Designing a minibinder against a sulfurtransferase

The target is a sulfurtransferase from Omnitrophica bacterium.

Target sequence: MPKSFKEFVQEARESGIPEIDAKTLKEKMERGDRFVLIDVRDTEDRENGTIPGAIHLSKGKLELKIADEISDPKEEIVLHCGGGSRSLLAAKSLREMGYENVTSLAGGYRGWKELQ

Starting binder sequence: SLKTEIISFAQQLGFVADLAAKDPAVKKIFEYVAAGKEKKARKVGKEKGISKERLEKLVRLMKKLVRRYKRIIKKLN

Binding was never measured, and every structure and outcome described here is computed by a prediction model.

Trial 1. What does F15V, in helix 1 of the binder, do to the starting design?

Result: Predicted binding is weaker. Binder F15 lies against target M29 and E30, whereas valine reaches only M29. The smaller side chain probably covers too little of this target helix, and the starting sequence remains the working design.

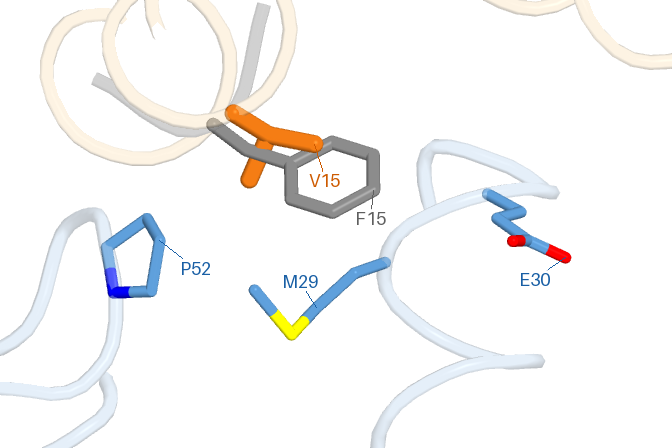
F15V near target M29, E30 and P52, with the old side chain in gray, the new one in orange and target residues in blue. The close-ups each come from a single predicted structure, whose polar contacts are dashed; a bond that most other predictions lack is treated as absent in the text.

Trial 2. How do G14Y and F15L, neighbors in helix 1, fare together?

Result: The modelled interaction gets much weaker. Leucine still meets target M29 and E30, and tyrosine presses against the P52–G53 loop that glycine only grazed. Binder S8 and Q12 gain hydrogen bonds to the target backbone, but I7 loses target E69, and Q11 no longer rests on target V36 and L37. The bulky tyrosine may displace the helix, though its effect cannot be separated from the leucine's.

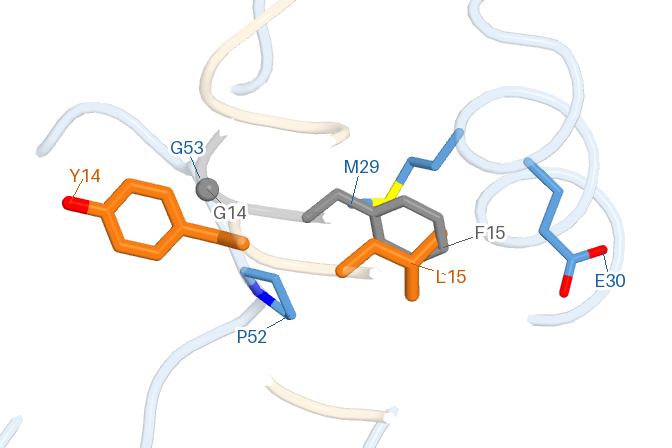
G14Y and F15L with target M29, E30, P52 and G53.

Trial 3. What follows from D18W in helix 1?

Result: Predicted binding is much stronger. Aspartate touches only target P52, while tryptophan keeps that contact and extends to target W112 and Q116. Its broad ring likely buries surface that a short, charged side chain leaves exposed. D18W enters the working design.

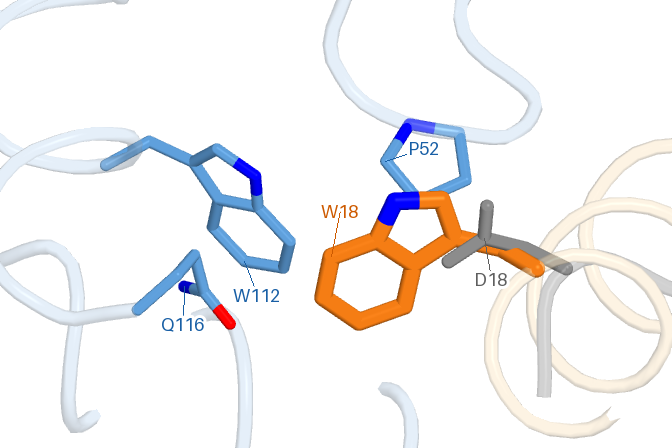
D18W beside target P52, W112 and Q116.

Trial 4. What happens with K3H and T4N, at the start of helix 1?

Result: The pair is computed to be unfavorable. Histidine hydrogen-bonds to the backbone of target D68 and E69 but lacks the lysine's salt bridge to E69. Asparagine gives up the threonine's contact with target E75 and its hydrogen bond to the E69 backbone. A looser hold on this acidic patch may be responsible, and neither substitution is kept.

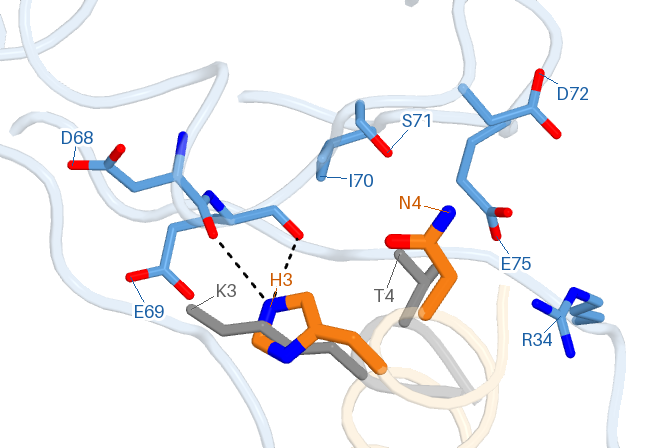
K3H and T4N among target residues including D68, E69 and E75.

Trial 5. How does the working design respond to K3M with F15V?

Result: The modelled interaction gets much weaker. Uncharged methionine loses both the salt bridge to target E69 and the hydrogen bond to the D68 backbone, and valine again falls short of target E30. F15V was already unfavorable alone in the starting design, and removing the lysine plausibly adds to the cost.

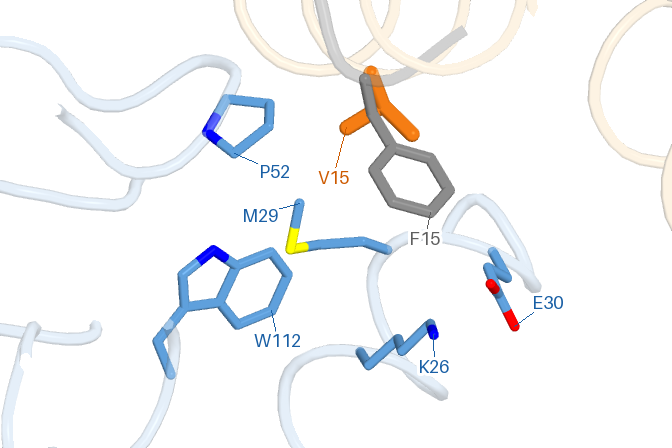
F15V with target M29, E30 and nearby residues.

Trial 6. What comes of pairing E5W in helix 1 with L61V in helix 4?

Result: Predicted binding is much weaker. Tryptophan settles against target R34, which glutamate only brushed, and valine keeps the leucine's contact with target E30. Binder T4 loses its hydrogen bond to the target E69 backbone, while binder R68 moves away from the like charge of target R34. These changes do not readily explain so large a drop.

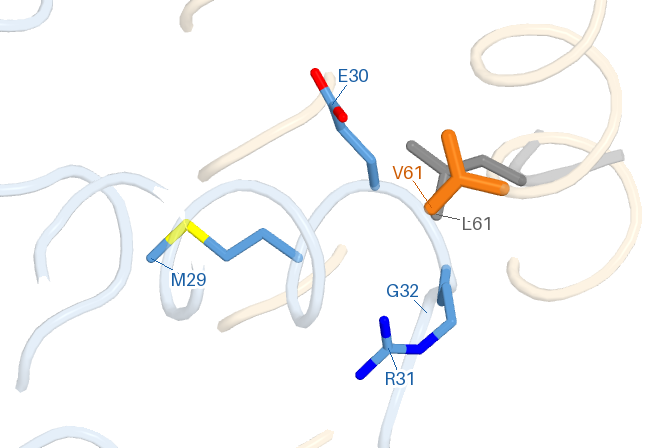
L61V beside target M29, E30, R31 and G32.

Trial 7. What is the effect of Q11Y in helix 1 together with L61H in helix 4?

Result: This combination is computed to be strongly unfavorable. The model cannot place the binder reliably, so the new contacts are unknown. In the working design, Q11 fits against target F35, V36, L37 and G53 and hydrogen-bonds to the backbone of F35 and L37. Tyrosine may be too large for that site, though the histidine could also contribute.

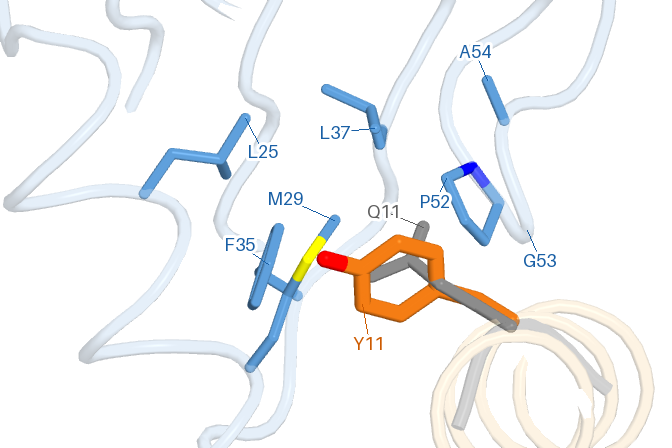
Q11Y with target residues including F35, L37 and G53.

Trial 8. How do E5K and L61I compare with the working design?

Result: The modelled interaction gets weaker. Lysine makes only glancing contact with target R34, and isoleucine shifts from target E30 to G32. Binder R68 gains a hydrogen bond to the target backbone, while T4 and Q11 lose theirs to target E69 and F35. A positive charge near R34 may be unwelcome, but it is not tested alone.

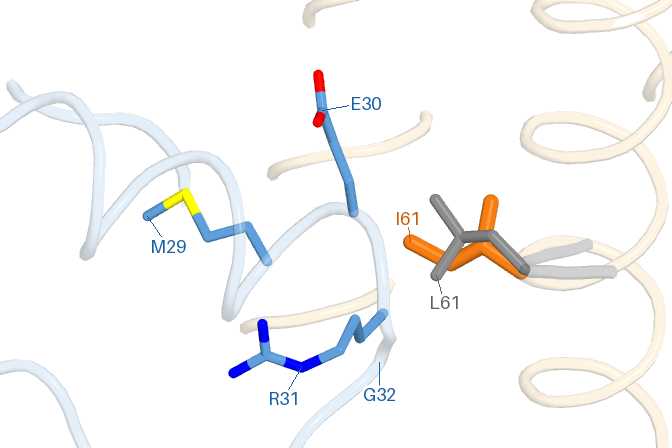
L61I beside target M29, E30, R31 and G32.

Trial 9. What does Q11K do when combined with K57R in helix 4?

Result: Predicted binding is much weaker. Lysine leaves target V36 and L37 for M29, and trades the glutamine's hydrogen bonds for one to the target D33 backbone. Position 57 only skims target E30 either way, so the poor fit of a long, positive side chain at 11 is the likelier cause.

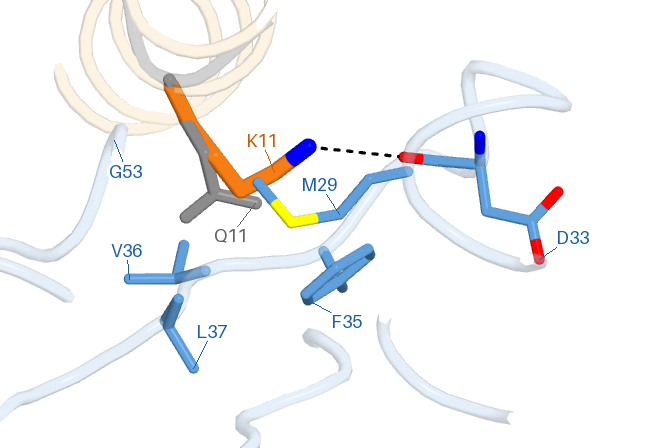
Q11K with target M29, D33, F35, V36, L37 and G53.

Trial 10. How does the binder fare with Q11I and L61F?

Result: The modelled interaction gets much weaker, and no dependable bound arrangement emerges. Isoleucine puts a branched, nonpolar group where glutamine met the target backbone, and phenylalanine adds bulk where leucine met target E30. Either could disturb the fit.

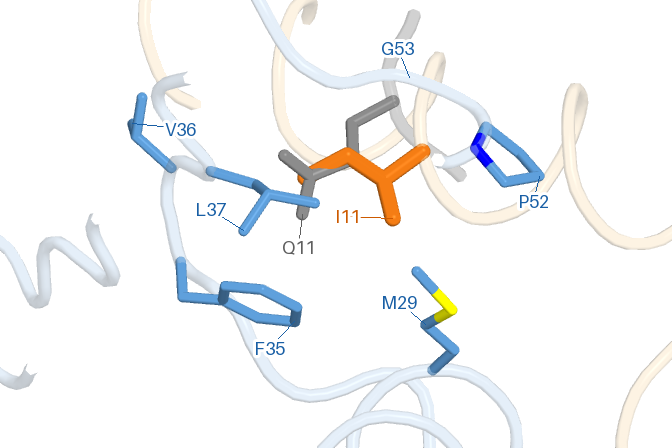
Q11I with target residues including F35, V36, L37 and G53.

Trial 11. What does I7V, in helix 1, do on its own?

Result: Predicted binding is essentially unchanged. Valine keeps the contacts with target V36 and I55 but no longer reaches E69. Binder Q11 also loses its hydrogen bonds to the target F35 and L37 backbone, which suggests that they are not indispensable. The working design retains I7.

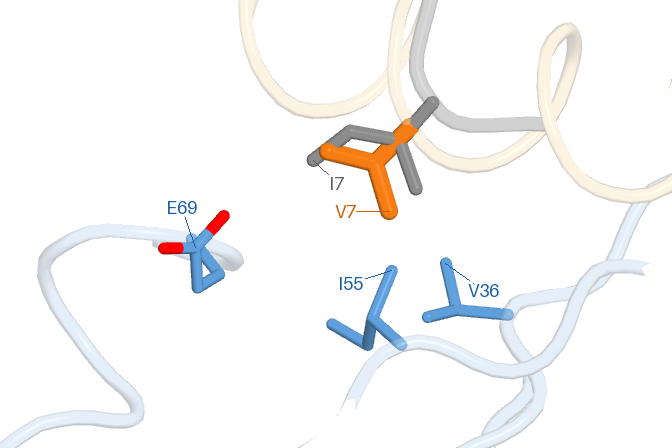
I7V beside target V36, I55 and E69.

Trial 12. What happens when E5G accompanies F15Q?

Result: The two are computed to be strongly unfavorable, and the binder's position becomes too uncertain to read contacts from. Glutamine replaces the aromatic ring that covered target M29 and E30, and glycine tends to destabilize a helix. Both are plausible causes.

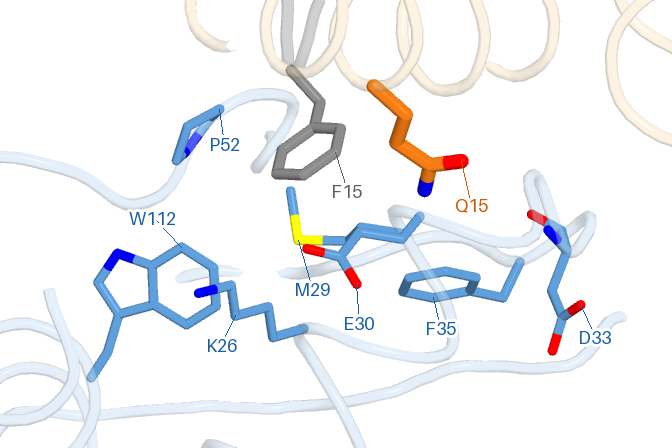
F15Q with target M29, E30 and surrounding residues.

Trial 13. What is the outcome of K3R with Q11I?

Result: Predicted binding is much weaker. Arginine reproduces the lysine's interactions with target D68 and E69. Isoleucine touches the same target residues as glutamine, but its side chain cannot hydrogen-bond, and binder T4 loses its bond to the target E69 backbone. Suspicion falls mainly on position 11, where a nonpolar group now faces polar backbone atoms.

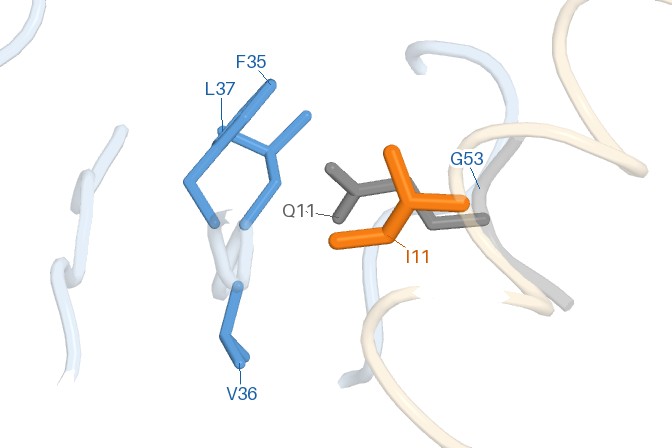
Q11I against target F35, V36, L37 and G53.

Trial 14. How do F9L and G14A, both in helix 1, affect the design?

Result: The modelled interaction gets stronger. Position 9 has no consistent target contact before or after, and alanine sits only lightly against target P52 and G53. Binder W18 gains contact with target K26, and R68 hydrogen-bonds to the target G32 backbone, although K3 loses its salt bridge and T4 its hydrogen bond. Alanine may steady the helix without crowding the loop, but the credit belongs to the pair, and both join the working design.

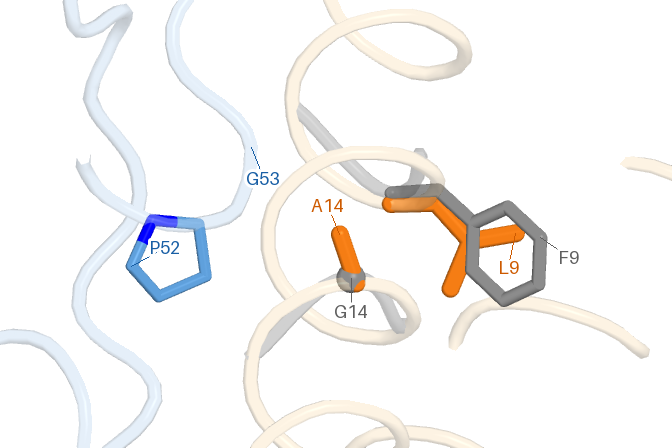
F9L and G14A, shown with target P52 and G53.

Trial 15. What do S8D and Q11Y do together?

Result: They are computed to be strongly unfavorable. Aspartate makes closer contact with target R34 than serine does. Tyrosine loses target L37 and the glutamine's hydrogen bonds, bonding instead to the target D33 backbone. The ring seems unable to sit where glutamine does, though the aspartate's share is unknown.

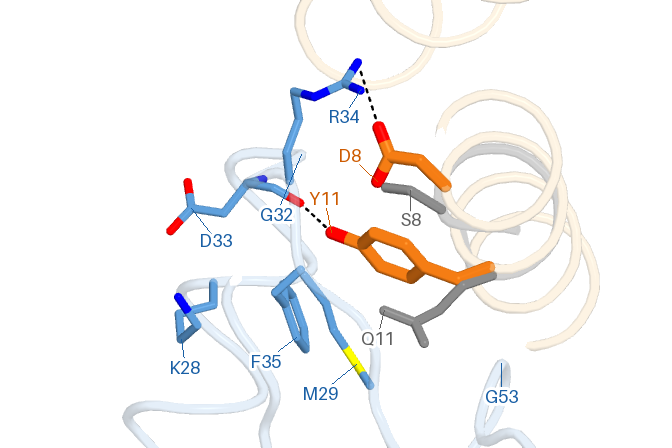
S8D and Q11Y near target D33, R34, F35 and G53.

Trial 16. What follows from T4V and S8V in helix 1?

Result: Predicted binding is stronger. V4 adds target I70 to the existing E75 contact, and V8 rests against target R34, which serine hardly reached. Binder K3 regains its salt bridge to target E69, and E5 forms one with target R34, although R68 loses its backbone hydrogen bond. Small nonpolar groups may seat this end of the helix more snugly. Both substitutions are carried forward.

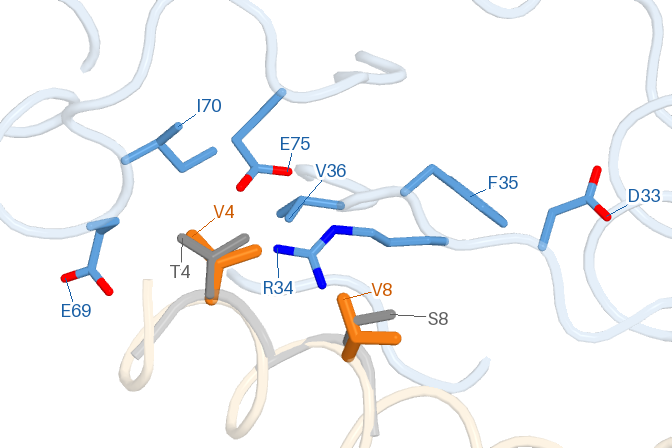
T4V and S8V with target residues including R34, I70 and E75.

Trial 17. How does E5S combined with L61Y turn out?

Result: The modelled interaction gets weaker. Serine reduces the salt bridge with target R34 to a hydrogen bond, while tyrosine spreads over target M29, E30 and G32. Binder S1 gains hydrogen bonds, but Q11 loses contact with target F35, Q12 with G32 and A14 with P52. The added contacts apparently fail to offset these losses.

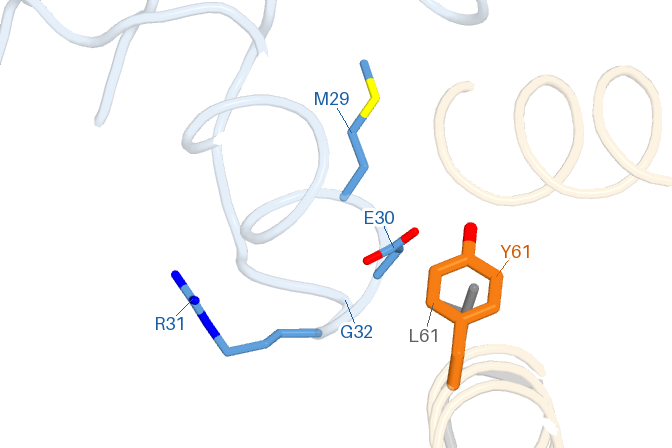
L61Y beside target M29, E30, R31 and G32.

Trial 18. What is the effect of V4A with K22E, at opposite ends of helix 1?

Result: The pair is computed to be about neutral. Alanine gives up the valine's close fit against target I70 and E75. Glutamate removes a positive charge near target K26 but finds no lasting partner, and binder I7 gains contact with target E69. The effects may cancel or may each be small, and the working design stands.

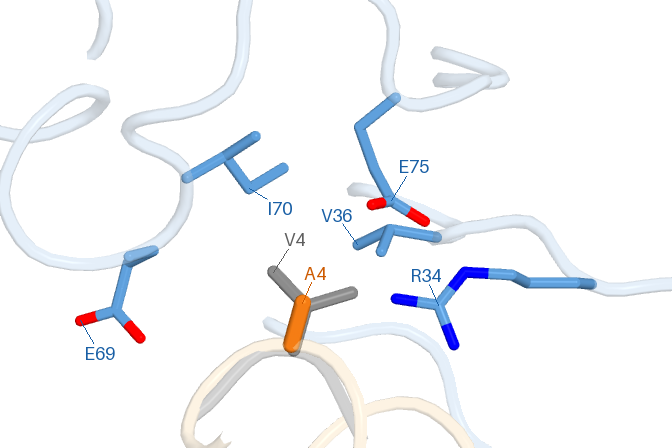
V4A near target R34, I70 and E75.

Trial 19. What does Q11E do on its own?

Result: Predicted binding stays about the same. Glutamate keeps the contacts with target F35 and G53 but loses the hydrogen bonds to the F35 and L37 backbone. It has nearly the shape of glutamine, so size and polarity may matter more here than those particular bonds. Q11 is retained.

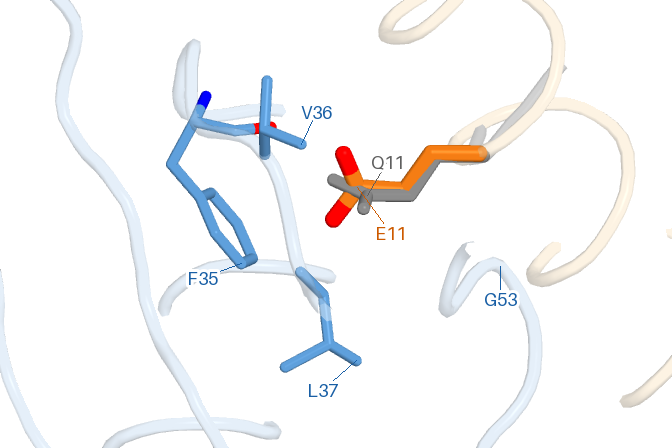
Q11E with target F35, V36, L37 and G53.

The best design overall comes from trial 16 and carries T4V, S8V, F9L, G14A and D18W. Its predicted binding is much stronger than that of the starting design, and its interface is modelled with confidence.

Final binder sequence: SLKVEIIVLAQQLAFVAWLAAKDPAVKKIFEYVAAGKEKKARKVGKEKGISKERLEKLVRLMKKLVRRYKRIIKKLN

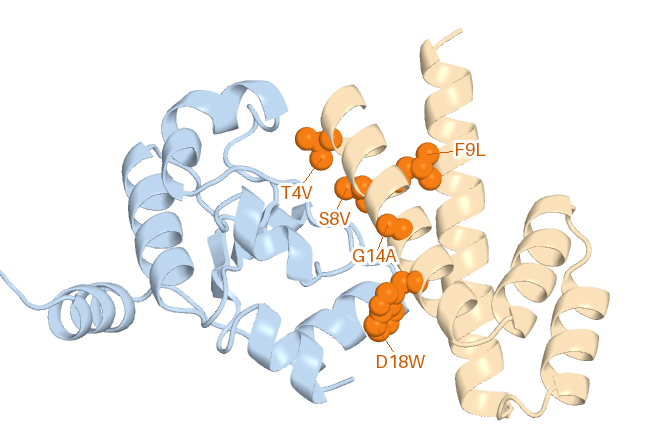
The final complex, with the target in pale blue, the binder in pale orange and side chains that differ from the start as orange spheres.

The predictions favor a binder whose helix 1 carries most of the interface, with large aromatic side chains toward its far end. Tryptophan at binder position 18, against target K26, P52, W112 and Q116, gives the clearest gain from a single substitution. Phenylalanine at 15 covers target M29 and E30, and shortening it to valine is unfavorable. Beside them, position 14 appears to suit a small residue such as alanine next to target P52.

At binder position 11, the predictions favor glutamine or the similarly shaped glutamate against target F35 and G53. Position 7 accepts isoleucine or valine against target V36, and valines at 4 and 8 are favored as a pair. The modelled charge pairs, binder K3 with target E69 and binder E5 with target R34, look worth keeping, as does leucine at 61 against target E30.

The changes to avoid include tyrosine, lysine or isoleucine at 11, tyrosine at 14, loss of the positive charge at 3, and replacement of binder E5 or L61. Each appears only in designs with weaker predicted binding, but always alongside another substitution, so its individual cost remains uncertain.